Scientist: The target is a YqaJ viral recombinase domain-containing protein from Roseburia, possibly just one domain: MEFTEQEKKVLADKYETFKEEIELAMIQNCIVECELYSLLAEIIRGTKSGEKISLRDVSVRRKTKLSMWLHGAAGFPDFVVLEREKSRNARRYGCVEIKCPGKSNILRITKQVKGHIISYGRVIYTNGLQWKFYRVDKEPVKVIVLGRIDPDNQDSVIWEPVDNWYKLMSFLEDWNWKS

The starting minibinder has 68 residues: NREVRRIIRELFRAVREAYQALPPTRGSRRLRKAMAEVLLDASDSDDRDVVLEAKRRLRRLLAGYLRQ

Predicted structure:
């Protein structure tokens, strides 16, 4: 979708806040996977596509008889994406897998992520700086990069232009979890 | 190799459909996990014979499940 200039202004302010939260977490030595969960879940839930689904944190879920249907080919993802049905039988639409940004600055596909693609289909795989969208197989349908860790200062990020943020937001707005 | 990638994509769709369509029983869970393992073992191959064998194995697993 295309954003108006007013919408871009609001989105640019949100991007500045997002960048600040990432940089604070890094320099305060708090950049662990669970620190990113709330930040990235808020981004996803705040879009039109995210408003239509139930995004549930299952990162510490144990396999039980009650949770077995949430358990995929590679176990539990960090978040499962469900239909907004008040039922134990809510349809499973996809998942989100979150990693901490690493020194390599490369978010590589793993056997775990391939297993999630197999069992959940639609997967958002991200470390906050790189966002990879899977729908069919191990080849992503979209990759958006917001930045990379500065190789000369591991507490700092070299951010891409705000246009990449607009691209991410536009793609998330139009992302179809259901089909 | 475009043909190999097309076959692999077909297999991802087939196993995903099993995860989405089958009820969460012990039997269907064992089938889905076995199918996923076959696909994961073949998913990085460029060899047409390897991926075609994976397809045959998936068909045999499903046929075995349906006979129960």
């Amino acid at each position: 979708m295309e954003f108006t200039e007013q919408e871009k202004k609001v989105l640019a302010d949100k991007y500045e806040t997002f960048k600040e939260e990432i940089e604070l977490a890094m320099i305060q030595n708090c950049i662990v996977e669970c620190e990113l969960y709330s930040l990235l879940a808020e981004i996803i839930r705040g879009t039109k596509s995210g408003e239509k689904i139930s995004l549930r944190d299952v990162s510490v879920r144990r396999k039980t008889k009650l949770s077995m249907w949430l358990h995929g080919a590679a176990g539990f993802p960090d978040f499962v994406v469900l239909e907004r049905e008040k039922s134990r039988n809510a349809r499973r639409y996809g998942c989100v897998e979150i990693k901490c940004p690493g020194k390599s600055n490369i978010l590589r596909i793993t056997k775990q992520v391939k297993g999630h693609i197999i069992s959940y289909g639609r997967v958002i795989y991200t470390n906050g700086l790189q966002w990879k969208f899977y729908r069919v197989d191990k080849e992503p349908v979209k990759v958006i990069v917001l930045g990379r860790i500065d190789p000369d200062n591991q507490d700092s990020v070299i951010w891409e232009p705000v246009d990449n943020w607009y691209k991410l937001m536009s793609f998330l707005e139009d992302w179809n979890w259901k089909s | 190799n475009r043909e190999v990638r097309r076959i692999i994509r077909e297999l991802f769709r087939a196993v995903r459909e099993a995860y989405q369509a089958l009820p969460p029983t012990r039997g269907s869970r064992r089938l889905r996990k076995a199918m996923a393992e076959v696909l994961l073992d073949a998913s990085d191959s460029d060899d047409r014979d390897v991926v075609l064998e994976a397809k045959r194995r998936l068909r045999r697993l499903l046929a075995g499940y349906l006979r129960q």

Where does it sit?

Colleague: Its first two helices cover the target's helical stretch from Lys111 to Tyr120 and the loop at Val136 and Asp137, reaching toward Met68 and Ala73. All structures and binding effects here are computed estimates, still needing experimental confirmation.

Scientist: What does R26E do?

Colleague: It is expected to give a stronger binder and becomes the incumbent. In helix 2, Arg26 has no steady target contact, and glutamate only grazes the target's Met68. Reduced positive charge might suit this lysine- and arginine-bearing surface, but the contacts don't explain the gain.

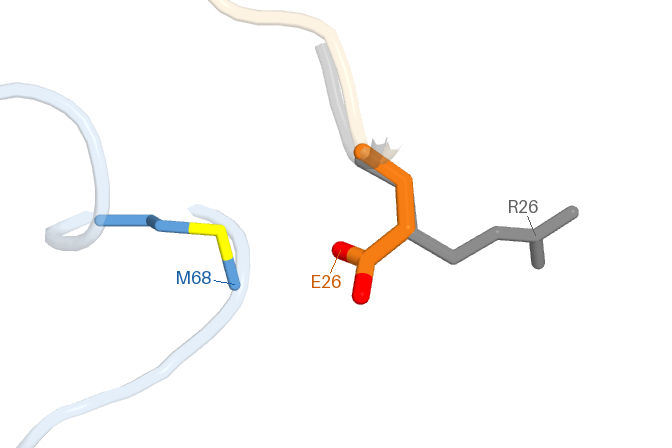
R26E near Met68, with the old side chain gray, the new one orange and target residues blue. These views use one predicted model apiece and draw its polar contacts as dashes; the text follows the consensus of the predictions, so the two can differ.

Scientist: And R9Q+F12L+R29E+L39E?

Colleague: That design is expected to bind far more weakly, with no reliable pose. It removes Arg9's salt bridge to target Asp137, shrinks Phe12 against target Ile117 and Ile118, reverses a charge by target Met68, and puts an acid where Leu39 meets Ile118. Any of these could contribute.

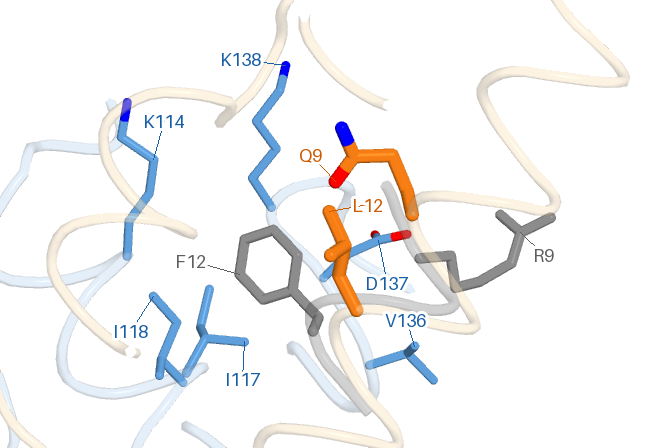
F12L and R9Q, laid onto the earlier pose, beside Ile117, Ile118 and Asp137.

Scientist: What about E26L+R29V?

Colleague: A weaker binder is expected. Leu26 still grazes the target's Met68, and Val29 rests against it as arginine does, without the like charge near target Lys63. Such similar contacts leave the loss unexplained.

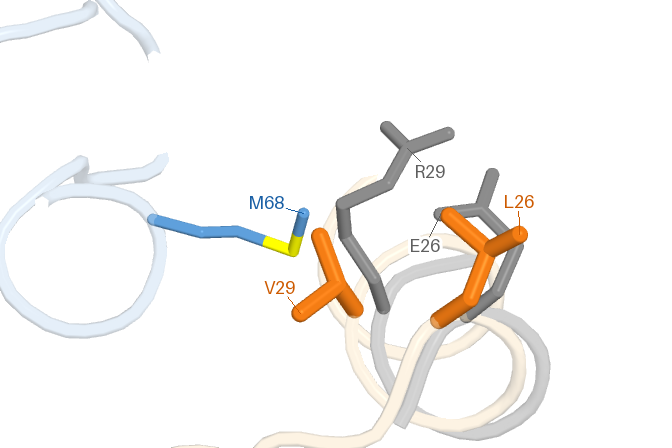
R29V and E26L beside Met68.

Scientist: How does R5K+R32L fare?

Colleague: It is expected to be a stronger binder, so both swaps stay. Helix 1's Arg5 brushes target Glu139, and helix 2's Arg32 lies near target Arg92; neither replacement makes steady contact. Relief of arginine–arginine repulsion is plausible, though neither swap is isolated.

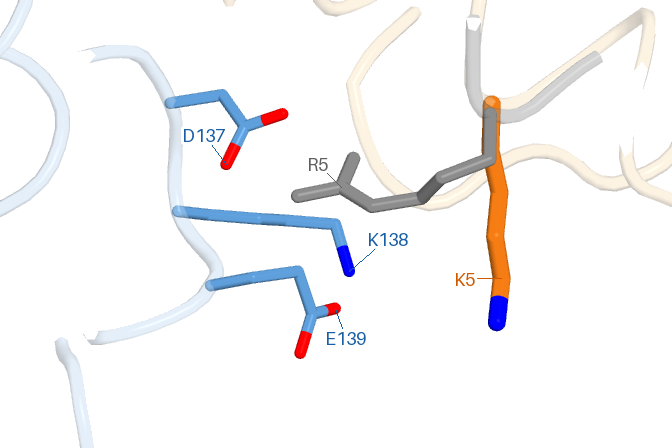
R5K near Asp137, Lys138 and Glu139.

Scientist: Then Q20L+E26F+R29L+D44E?

Colleague: Expect a much weaker binder, with no dependable placement. Leucine cannot make Gln20's hydrogen bond to the target's Arg92 backbone, and two greasy residues replace charges near target Met68. Glutamate keeps loop residue Asp44's charge but might overshoot its partner, target Lys114.

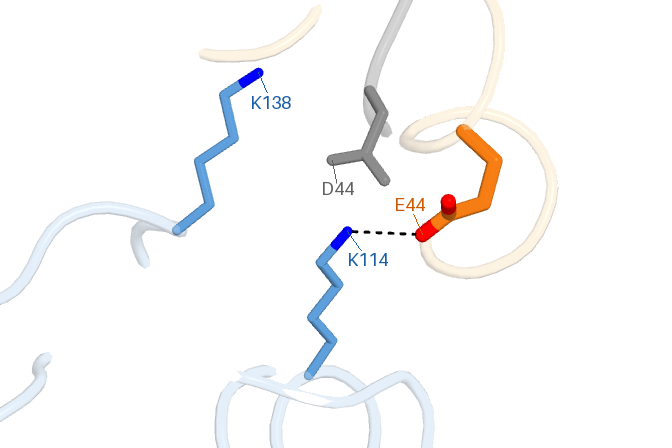
D44E beside Lys114 and Lys138.

Scientist: What happens with R29Y+L39N?

Colleague: Binding is expected to be far weaker. The pose shifts, with Tyr29 meeting the target's Trp69 and Arg92 instead of Met68. Asn39 still touches target Ile118, but a polar amide is probably a poorer partner than leucine for that hydrocarbon.

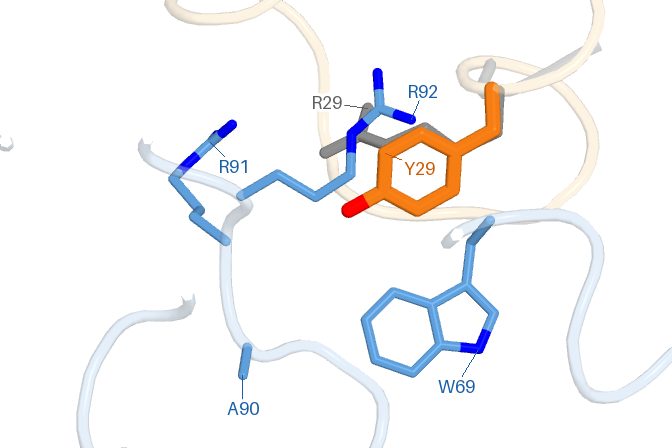
R29Y near Trp69 and Arg92, with the old binder laid onto the new pose.

Scientist: And R9Y+L39F?

Colleague: This pair is expected to make a weaker binder. Tyr9 only skims target Asp137, forfeiting arginine's salt bridge. Phe39 keeps contact with target Ile118, while neighboring Leu40 loses it. Either the missing charge or the added bulk could be responsible.

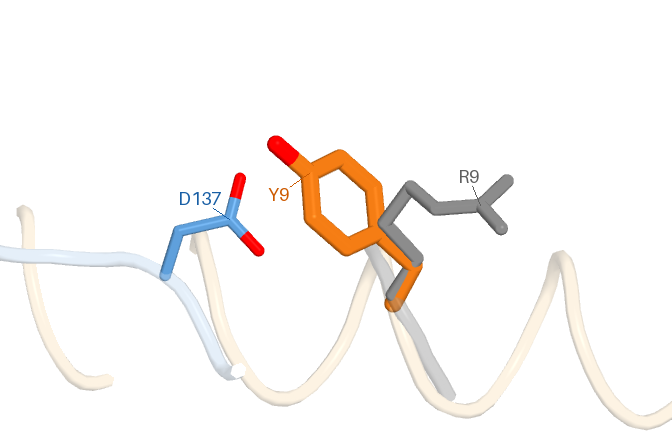
R9Y beside Asp137, with the old binder laid onto the new pose.

Scientist: What does R16Y do?

Colleague: It is expected to give a far stronger binder and joins the incumbent. In helix 1, Arg16 touches target Gly121 and Val136 and hydrogen-bonds to the target backbone at Arg135 and Val136. Tyrosine gives up those bonds but keeps the packing and adds target Ile118 and Tyr120. Its flat ring probably covers this largely nonpolar patch better. The binder's Phe12 also gains contact with target Lys114 and Lys138.

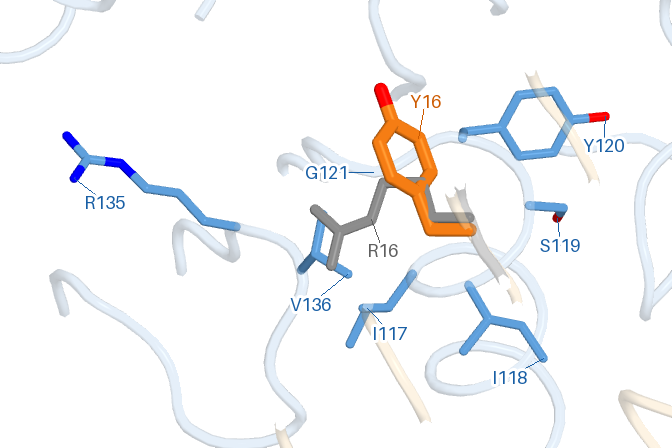
R16Y among Ile118, Tyr120, Gly121 and Val136.

Scientist: How about F12M+Y19A+R29E+L39F?

Colleague: The expectation is a weaker binder. Met12 loses phenylalanine's contacts with target Lys114 and Val136, and Ala19 loses tyrosine's hydrogen bond to the target's Ala73 backbone. Glu29 gains a salt bridge to target Lys63 and Phe39 presses on target Ile118, apparently without compensating.

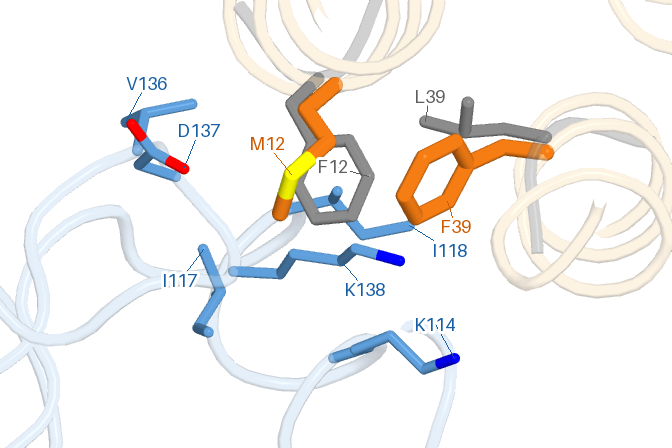
F12M and L39F near Lys114, Ile118 and Val136.

Scientist: And V15A+T25F+R29W+D44Q?

Colleague: That is expected to be a much weaker binder, and its position is uncertain. Alanine trims Val15, which rests on target Ile118, two large rings arrive near target Met68, and glutamine removes the charge pairing with target Lys114. Their effects can't be separated.

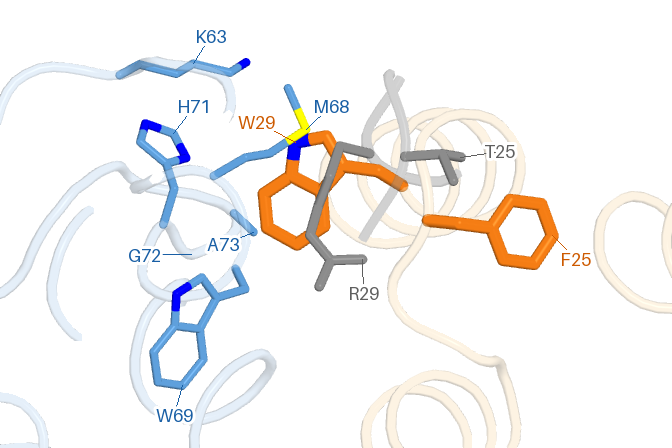
R29W and T25F near Met68 and Trp69.

Scientist: What about A36S?

Colleague: Expected binding is essentially unchanged, so the incumbent stays. Both small side chains sit on helix 2, just within reach of target Ala73 and Ile118, and the hydroxyl adds no evident interaction.

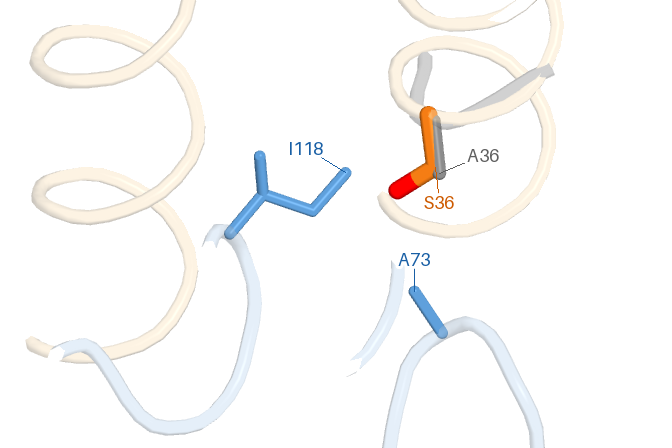
A36S beside Ala73 and Ile118.

Scientist: And L58I?

Colleague: It is expected to bind about as strongly and isn't kept. Neither isomer steadily contacts the target from this helix 3 position, and small packing gains elsewhere make no clear difference.

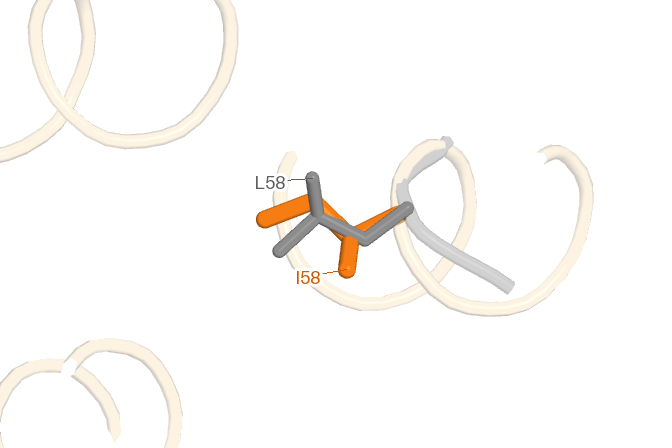
L58I, with no target residue close enough to draw.

Scientist: What does D44Y do?

Colleague: A far weaker binder is expected. Aspartate's salt bridge with target Lys114 disappears, and tyrosine merely brushes that lysine and Lys111. This single swap suggests that a short acid suits this positive patch much better than a bulky, neutral ring.

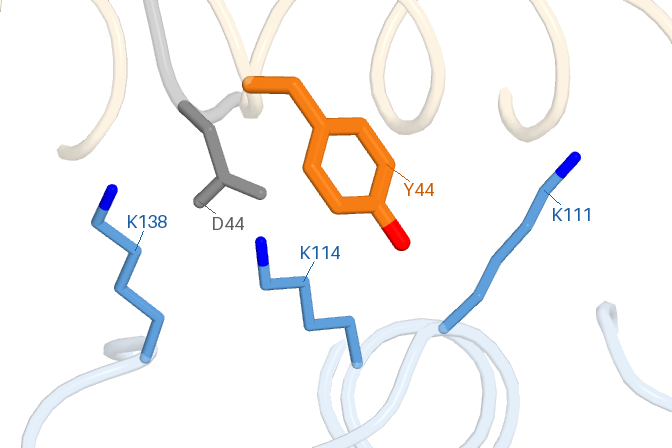
D44Y near Lys111, Lys114 and Lys138.

Scientist: Then R13K+Y16D+Y19E+L40A?

Colleague: This design is expected to bind far more weakly, without a trustworthy pose. Arg13 only grazes target Val136, but acids replace both tyrosines, and alanine removes Leu40's reach across target Lys111, Lys114 and Ile118. Losing so much packing is the likely cause.

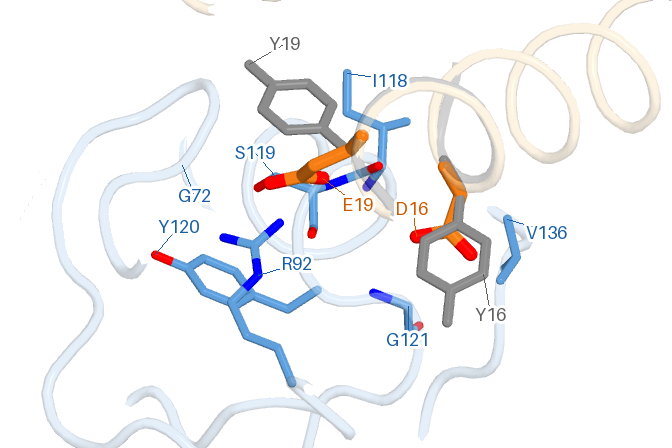
Y16D and Y19E, laid onto the earlier pose, near Ile118, Ser119 and Tyr120.

Scientist: How does F12A+Y19E fare?

Colleague: It is expected to be a much weaker binder. Ala12 retains only a light touch on target Val136, while Glu19 leaves target Ala73 and Ser119 for a salt bridge with target Arg92. The pose shifts, pulling Val15 and Tyr16 off target Ile118. One charge pair apparently cannot replace two aromatic anchors.

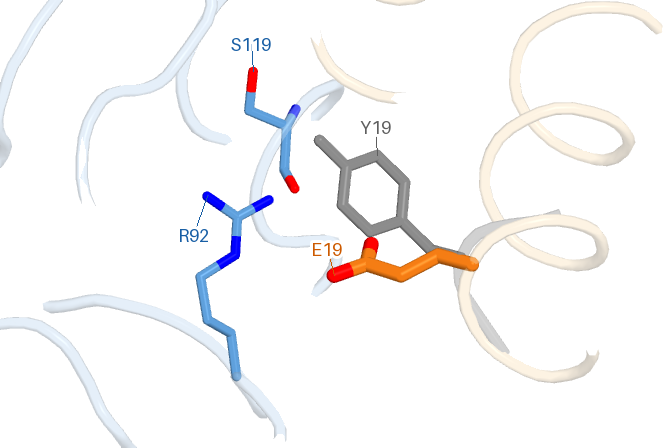
Y19E near Arg92 and Ser119, with the old binder laid onto the new pose.

Scientist: And A36S+L39V+V51L+E53A?

Colleague: Together they are expected to give a stronger binder, the new incumbent. Ser36, neutral on its own, still grazes target Ala73 and Ile118. Val39 loses leucine's faint Ile118 contact, and both helix 3 swaps lack steady target contacts. Elsewhere, Leu40 gains target Gly115, Lys5 meets target Glu139, and Ser43 gains a backbone hydrogen bond to target Lys138. Subtle repacking may help, but no single swap earns the credit.

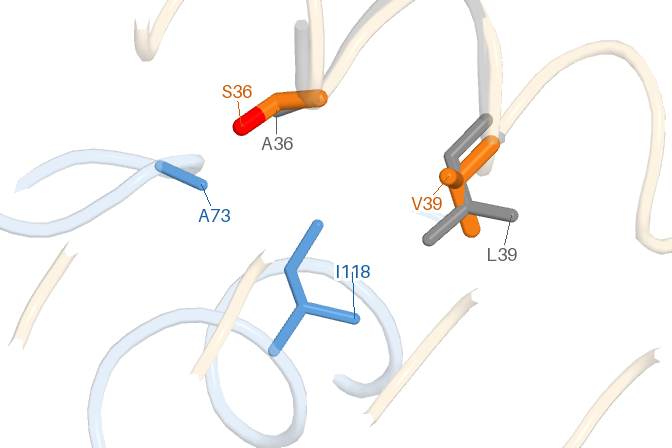
A36S and L39V near Ala73 and Ile118.

Scientist: Which design is best overall?

Colleague: That one, carrying R5K+R16Y+R26E+R32L+A36S+L39V+V51L+E53A. It has a confidently modelled interface and is expected to be a far stronger binder than the start: NREVKRIIRELFRAVYEAYQALPPTEGSRRLLKAMSEVVLDASDSDDRDVLLAAKRRLRRLLAGYLRQ

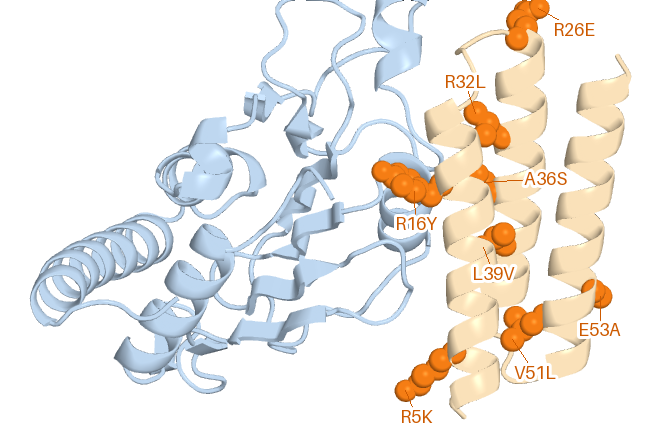
The final complex, with the target pale blue, the binder pale orange and changed side chains as orange spheres.

Scientist: So what does this target want?

Colleague: The predictions favor broad nonpolar coverage of its Ile118 region by the binder's Phe12, Val15, Tyr16 and Leu40, with Tyr19 bonding to the target's Ala73 backbone. Charged partners flank that patch: the binder's Arg9 for Asp137, Asp44 for Lys114 and Glu37 for Lys111. Single swaps support Tyr16, Asp44 and Glu26; the rest relies on contacts and combined swaps.

The predictions disfavor shrinking the aromatic anchors, turning the tyrosines into acids, or trading the salt bridges at 9 and 44 for rings. Every design replacing the binder's Arg29 is expected to be weaker, though each includes other swaps. Position 39 is probably best kept modest and aliphatic, and position 32 free of a positive charge facing the target's Arg92.